Substitutions in an antibody Fv against IscX

A glutamate, set among alanines and leucines on a short helix, stood out at this site on IscX, an Fe-S assembly protein from Chloroflexota. All structures and binding changes described here were computed, not measured, and reflect how a structure predictor judged each variant's interface.

Target: MVYTYRERLSGKLTLLSEHEPELYWDSTYAIVVSLMEHHPSRRPTDVGLAELAALIEALPGFQDDPAQATEQFLLDILTVWYEEAT

Starting Fv: VH: EVQLVESGGGLVQPGGSLRLSCAASGYIYDDSFIHWVRQAPGKGLEWVGYNIFGKDHSNYNEKFKGRFTISSDKSKNTAYLQMNSLRAEDTAVYYCSRSEGDIGLAYWGQGTLVTVSS VL: DIQMTQSPSSLSASVGDRVTITCRASQAISIYLAWYQQKPGKAPKLLIYSASSLHTGVPSRFSGSGSGTDFTLTISSLQPEDFATYYCQEDGKLRATFGQGTKVEIK

Predicted structure:
């Protein structure tokens, strides 16, 4: 739940990031959640690495450098995505 | 089985505009990557760009930026290539193609001919 | 941008010959390379993906090898239906950059 921690800390929640999370290549779990939300018809077993990089770059709030995508970042994301989709 | 069919080709004068369509006989899966590839008569294949189907996200060969726009309309199950400021060297057969995972461009239409001539 | 350079641009061969076509990328592309066959008046047909994986329905006389910048398509025993133009294509970032093609003609 995006609001829980912020709600408890401030009591006067400012909704700065709930609508557009800031995503970087190492934001593995947040990327997976966003992929499942925005691409519900795609499965981790049918997405190539180049397709995955392009899907992530197109996500709302993606702010990392596309050139900094590594195979390891993408494989980590696929692994978490597979676990969350099963 | 998905079959892709390009349409909208024809004769156009230099400086003119033309919109090509790529329709599927089955549905195009959400978030598929739809590419446009062209081939001038007697020449090789040249990648134009892609659109993530149903999303406002496209990527282009730098050669065509500013003149060509790739888009899609999910409600019509159709991808589009809008070509503006056409030149004689844009004369080519234009193909649409769908990539498939790590396999690359496995699905191709038959192509539509665009002729730019005065 | 990545450039793909094929060699040779054309070759003549006889049925039964072993044919080798090379493709060089201007930057390392790991194994993200595909090979296509195109006959006149037809759309390209995918032969090989991921440098060496044979696409469904493609005869086993076709094979691919390489990684990094240097890649090879081999036809072990050329058949009459193999006279065509062959293209390599880089797709590591879905930019689908093609080589200039290699025309294989009957000798």
């Amino acid at each position: 739940m995006v609001y829980t921690y912020r709600e408890r800390l401030s009591g006067k929640l400012t909704l700065l990031s709930e609508h557009e999370p800031e995503l970087y290549w190492d934001s593995t779990y947040a990327i997976v959640v966003s992929l499942m939300e925005h691409h519900p018809s795609r499965r981790p077993t049918d997405v190539g690495l180049a397709e995955l990089a392009a899907l992530i770059e197109a996500l709302p709030g993606f702010q990392d450098d596309p050139a900094q995508a590594t195979e390891q970042f993408l494989l980590d994301i696929l692994t978490v995505w597979y676990e969350e989709a099963t | 089985e998905v079959q892709l069919v390009e349409s909208g080709g024809g004769l156009v004068q230099p400086g003119g505009s033309l919109r090509l369509s790529c329709a599927a006989s089955g549905y195009i899966y959400d978030d598929s990557f739809i590419h446009w590839v062209r081939q001038a008569p007697g020449k090789g294949l040249e990648w134009v760009g892609y659109n993530i189907f149903g999303k406002d996200h496209s990527n282009y060969n730098e050669k065509f930026k500013g003149r060509f726009t790739i888009s899609s309309d999910k409600s019509k199950n159709t991808a589009y290539l809008q070509m503006n400021s056409l030149r004689a060297e844009d004369t080519a057969v234009y193909y649409c193609s769908r990539s498939e995972g790590d396999i690359g461009l496995a699905y191709w239409g038959q192509g539509t001919l665009v002729t730019v001539s005065s | 941008d990545i450039q793909m350079t094929q060699s040779p641009s054309s070759l003549s061969a006889s049925v039964g010959d072993r044919v080798t076509i090379t493709c060089r990328a201007s930057q390392a592309i790991s194994i993200y390379l595909a090979w296509y066959q195109q006959k006149p008046g037809k759309a390209p047909k995918l032969l090989i993906y991921s440098a060496s994986s044979l696409h469904t329905g493609v005869p086993s006389r076709f094979s691919g090898s390489g990684s990094g910048t240097d890649f090879t398509l081999t036809i072990s025993s050329l058949q009459p239906e193999d006279f065509a133009t062959y293209y390599c294509q880089e797709d590591g970032k879905l930019r689908a950059t093609f080589g200039q093609g290699t025309k294989v003609e009957i000798k």

Numbering is sequential along each chain. Antibody residues are marked heavy or light, and the rest belong to IscX. In the starting model, heavy Phe33 lay against Glu51, Ala54 and Leu55, while heavy Asp102 hydrogen-bonded to the Leu49 backbone. This Fv was the first baseline, the best design so far, on which substitutions were made and judged.

1. Heavy tyrosine 50, which grazed Ala54, went to arginine, and heavy glycine 101, whose backbone hydrogen-bonded to Glu51, went to aspartate. The pair was expected to hurt, and no reliable complex emerged. A carboxylate beside Glu51 might have been repelled, though the arginine could equally have been responsible.

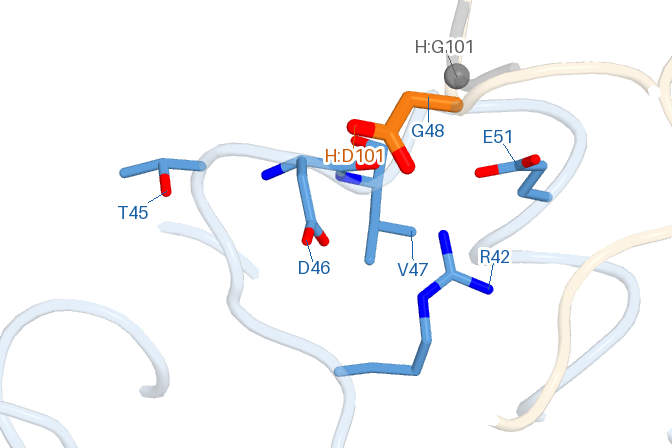
Heavy glycine 101 to aspartate, overlaid on the earlier pose near Asp46, Gly48 and Glu51, with the old residue gray, the new orange and the target blue. Only one of the repeated predictions is pictured each time, with dashes for its possible hydrogen bonds; the discussion ignores those that don't recur across predictions.

2. Heavy histidine 57 to tyrosine came with light aspartate 91 to threonine. The histidine had rested on Ala58, and the aspartate had just reached Ala50. The result was a predicted gain, and this design became the baseline. Heavy Tyr57 covered Glu57 as well as Ala58, light Thr91 stayed marginal, and heavy Asp102 gained a hydrogen bond to the Ala50 backbone. Either the broader ring or the removal of a negative charge near an acidic target may have helped.

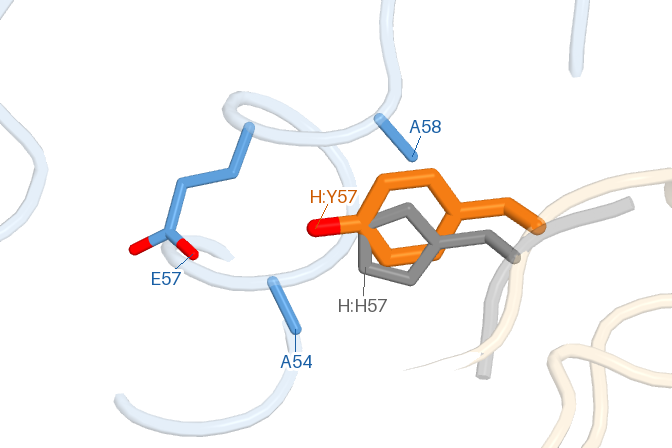
Heavy histidine 57 to tyrosine, with Ala54, Glu57 and Ala58.

3. Heavy phenylalanine 33, seated on Glu51, Ala54 and Leu55, became tyrosine, and heavy tyrosine 57, on Glu57 and Ala58, became arginine. Together they were expected to reduce affinity sharply. The Fv could not be placed with confidence. Both substitutions brought more polar groups to largely nonpolar contacts, a plausible cost.

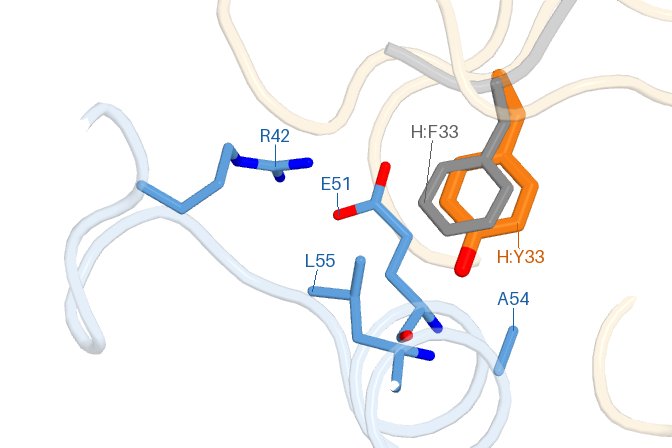
Heavy phenylalanine 33 to tyrosine, overlaid on the earlier pose beside Glu51, Ala54 and Leu55.

4. This design combined heavy glycine 101 to leucine, at the backbone bond to Glu51, with light glycine 92 to alanine, at the edge of Ala50. A large predicted loss followed, with no dependable pose. The heavy loop may have approached the helix too closely to admit a side chain there.

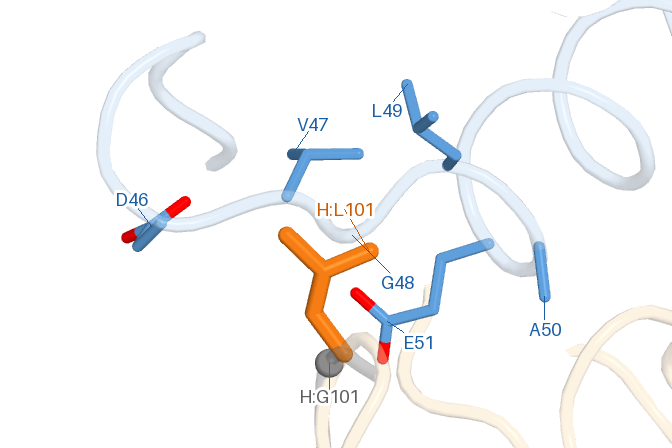
Heavy glycine 101 to leucine, overlaid on the earlier pose near Gly48, Ala50 and Glu51.

5. Heavy tyrosine 57 to histidine restored the original residue opposite Glu57 and Ala58, while light leucine 94, lying on Ala50 and Glu51, went to arginine. This was expected to hurt badly, and the binding mode became uncertain. Since the starting Fv had accommodated histidine, suspicion fell more on the long, charged arginine, although it was not tested alone.

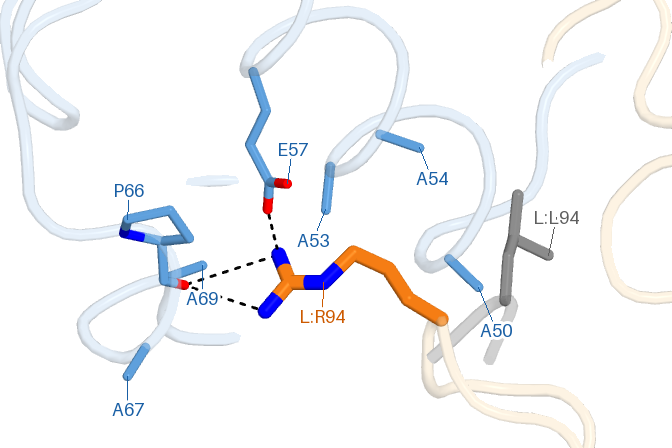
Light leucine 94 to arginine, with Ala50, Ala53, Ala54 and Glu57.

6. The substitutions were heavy aspartate 30 to isoleucine and heavy isoleucine 52 to valine. The aspartate had brushed Ser41, and the isoleucine now only skimmed Ala54, Leu55 and Ala58. The predicted loss was large and left no trustworthy complex. Such faint contacts did not explain it.

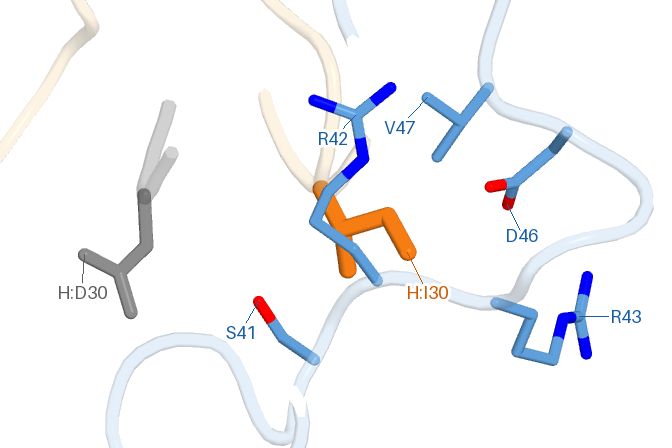
Heavy aspartate 30 to isoleucine, overlaid on the earlier pose near Ser41, Arg42 and Arg43.

7. Heavy aspartate 31 to tyrosine was paired with light leucine 94 to tyrosine. The aspartate had hydrogen-bonded to His39, Ser41 and, through backbone, Arg42, while the leucine lay on Ala50 and Glu51. Affinity was expected to fall steeply, and the model settled on no clear pose. A bulky ring probably could not reproduce the aspartate's compact polar network, and the other tyrosine may have crowded the helix.

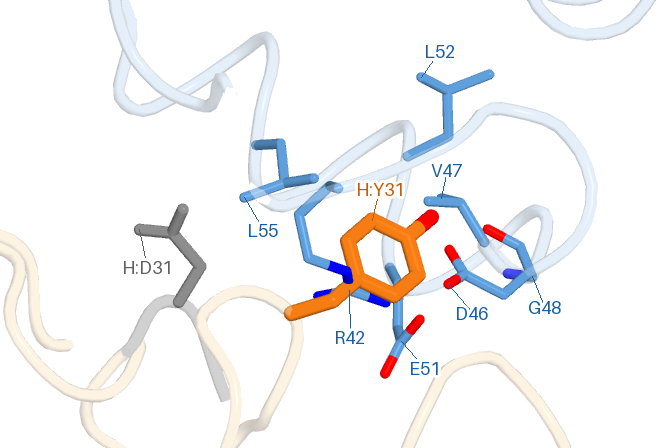
Heavy aspartate 31 to tyrosine, overlaid on the earlier pose near Arg42, Asp46 and Glu51.

8. Heavy isoleucine 52, loosely touching Ala54, Leu55 and Ala58, went to phenylalanine, and heavy glycine 101, bonded to Glu51, went to proline. The outcome was a heavy predicted loss, without a credible docking. Proline lacks an amide hydrogen to offer Glu51. Aspartate and leucine have one, however, so limited room or a need for glycine's flexibility better fitted all the replacements, each of which had a companion substitution.

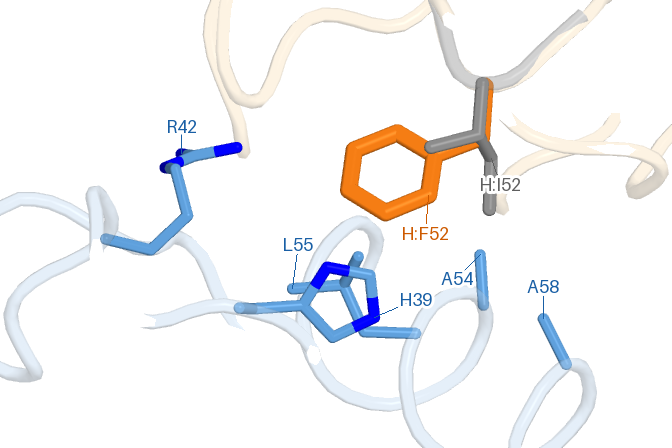
Heavy isoleucine 52 to phenylalanine, overlaid on the earlier pose beside Ala54, Leu55 and Ala58.

9. Heavy glutamate 100 to methionine and light glycine 92 to serine altered residues that only grazed Glu51 and Ala50, respectively. Predicted binding was essentially unchanged, and the baseline stood. The methionine made no lasting contact and the serine remained at the fringe of Ala50, so neither appeared to add useful surface.

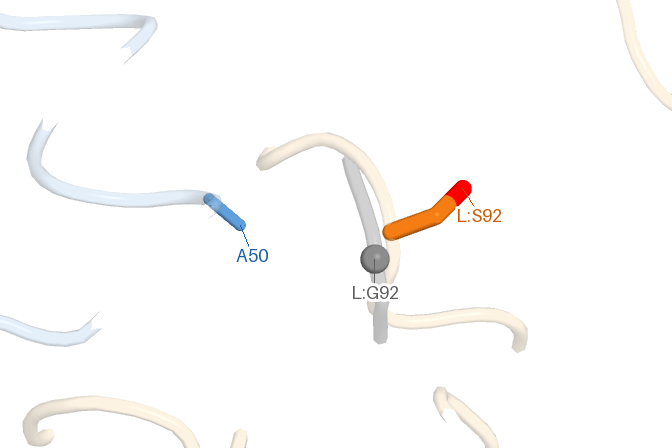
Light glycine 92 to serine, beside Ala50.

10. Heavy phenylalanine 33, on Glu51, Ala54 and Leu55, was enlarged to tryptophan. Light lysine 93, in faint contact with Ala50, Pro66 and Ala69, became phenylalanine. The combination was expected to hurt severely, and the pose was unreliable. As with tyrosine, the larger ring may have overfilled a seat that suited phenylalanine, but the lysine's removal could also have mattered.

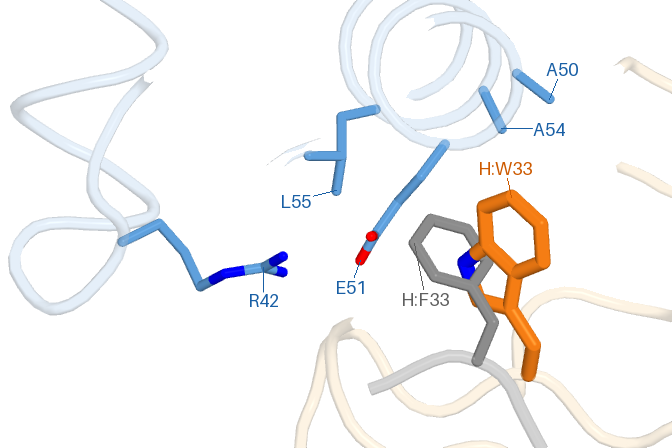
Heavy phenylalanine 33 to tryptophan, with Arg42, Glu51, Ala54 and Leu55.

11. Heavy tyrosine 57 to arginine, opposite Glu57 and Ala58, returned alongside light leucine 94 to isoleucine, opposite Ala50 and Glu51. This design was expected to reduce affinity, and it gave no convincing complex. Arginine might have paired with Glu57, but neither design carrying it at this position suggested a benefit. Isoleucine's branch near the backbone may also have fitted poorly.

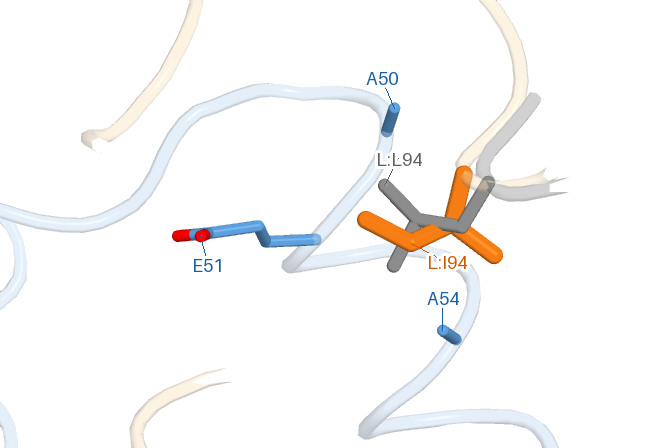
Light leucine 94 to isoleucine, with Ala50, Glu51 and Ala54.

12. Heavy tyrosine 57 to phenylalanine removed the hydroxyl from the ring on Glu57 and Ala58. With it came light lysine 93 to tryptophan, where the lysine had skirted Ala50, Pro66 and Ala69. A large predicted loss resulted, and the placement was again doubtful. Both aromatic replacements of the lysine had now accompanied losses, hinting that a slender, flexible chain suited that position.

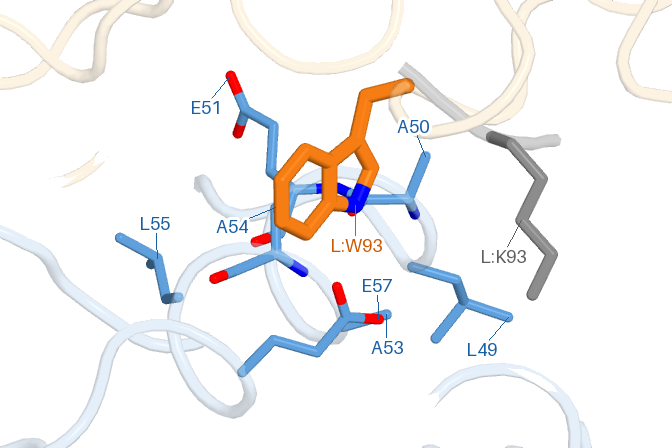
Light lysine 93 to tryptophan, overlaid on the earlier pose near Leu49, Ala50 and Ala53.

13. Light glycine 92, at the margin of Ala50, went to leucine, and light leucine 94, on Ala50 and Glu51, went to serine. The pair was expected to enhance affinity greatly and was carried forward as the baseline. Light Leu92 packed against Leu49 and Glu71, while light Ser94 sat against Ala53 and Ala54 and hydrogen-bonded to Glu57. Heavy Tyr50 closed onto Ala54, and new hydrogen bonds joined heavy Ser99 to Glu51 and light Ser30 to Glu71. In exchange, heavy Lys55 lost its hold on His38 and His39, and heavy Asp102 lost its bond to Ala50. Serine may have let the loop settle closer than the bulkier residues tried there, while leucine reached surface that glycine, alanine and serine could not. Their separate contributions remained unknown.

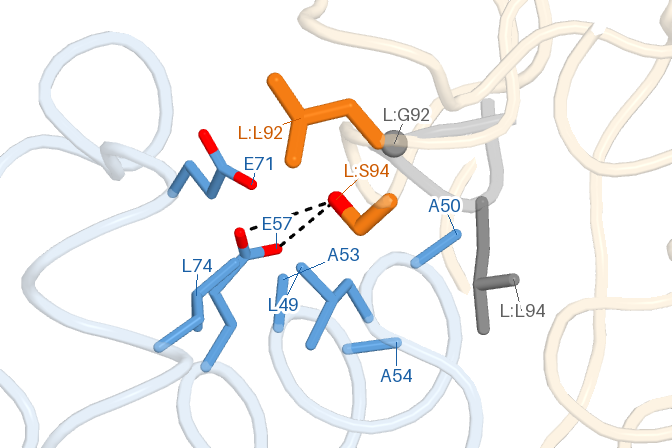
Light leucine 94 to serine and glycine 92 to leucine, with the old Fv overlaid on the new pose, near Leu49, Ala53, Glu57 and Glu71.

14. Heavy aspartate 102, which lay on Gly48 and bonded to the Leu49 backbone, became asparagine. Heavy alanine 106, with no persistent target contact, became leucine. The result was a predicted loss. Asparagine kept the same contacts and leucine made none, so the contacts offered no explanation. Aspartate's charge may have suited the exposed amides at the start of the helix, or leucine may have disturbed the loop.

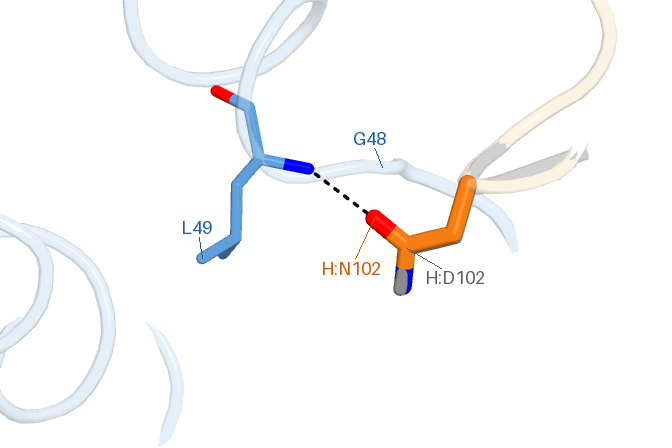
Heavy aspartate 102 to asparagine, with Gly48 and Leu49.

15. Heavy phenylalanine 33 to valine, on Glu51, Ala54 and Leu55, was combined with heavy lysine 55 to arginine, now barely reaching His38 and His39. These were expected to hurt considerably. The Fv shifted, putting the valine on Leu75, while the arginine formed a salt bridge with Asp76 and hydrogen bonds to Thr79 and the Leu75 backbone. Heavy Ser99 and Gly101 lost their bonds to Glu51, and heavy Asp31 no longer packed on Arg42. The new contacts apparently could not replace these. Valine may have underfilled the seat that larger rings seemed to overfill.

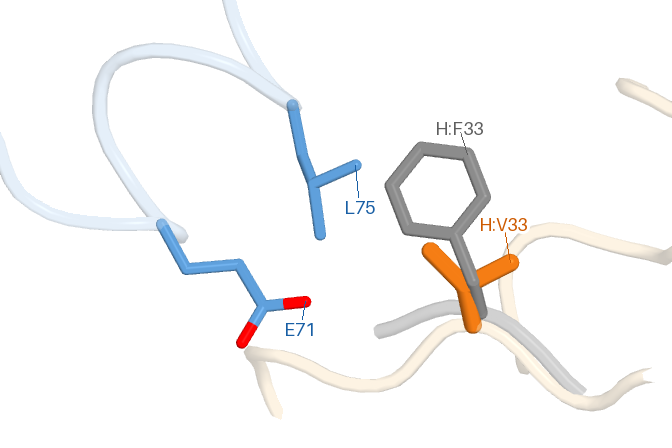
Heavy phenylalanine 33 to valine, with the old Fv overlaid on the new pose, near Glu71 and Leu75.

The best overall was design 13, with a confidently modelled interface and a large predicted gain over the start. It carried heavy Tyr57 and light Thr91, Leu92 and Ser94.

Final Fv: VH: EVQLVESGGGLVQPGGSLRLSCAASGYIYDDSFIHWVRQAPGKGLEWVGYNIFGKDYSNYNEKFKGRFTISSDKSKNTAYLQMNSLRAEDTAVYYCSRSEGDIGLAYWGQGTLVTVSS VL: DIQMTQSPSSLSASVGDRVTITCRASQAISIYLAWYQQKPGKAPKLLIYSASSLHTGVPSRFSGSGSGTDFTLTISSLQPEDFATYYCQETLKSRATFGQGTKVEIK

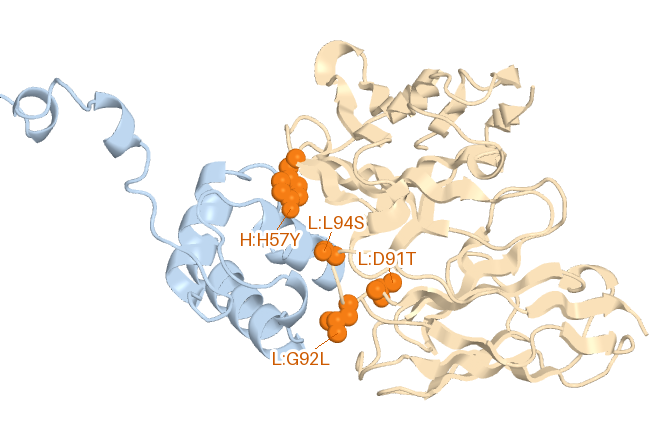
The final complex, with IscX pale blue, the Fv pale orange and the side chains that differ from the start as orange spheres.

The predictions favored a close fit around Glu51, with hydrogen bonds from heavy Ser99 and the heavy Gly101 backbone. Aromatics covered the adjoining helix face: heavy Phe33 on Ala54 and Leu55, Tyr50 on Ala54, and Tyr57 on Glu57 and Ala58. Aspartates suited the flanks, with heavy Asp31 at His39, Ser41 and Arg42, and heavy Asp102 at the Leu49 backbone. On the light chain, the models preferred leucine at 92 against Leu49, a small hydroxyl at 94 for Glu57, and lysine at 93, which bonded to the Ala67 and Ala69 backbone. Light Ser30 and Tyr32 supplied hydrogen bonds to Glu71.

With the caution that every substitution was tested in a pair, the predictions argued against resizing heavy Phe33, replacing heavy Gly101 or either flanking aspartate, putting arginine at heavy 57, or placing aromatics at light 93 and bulk at light 94.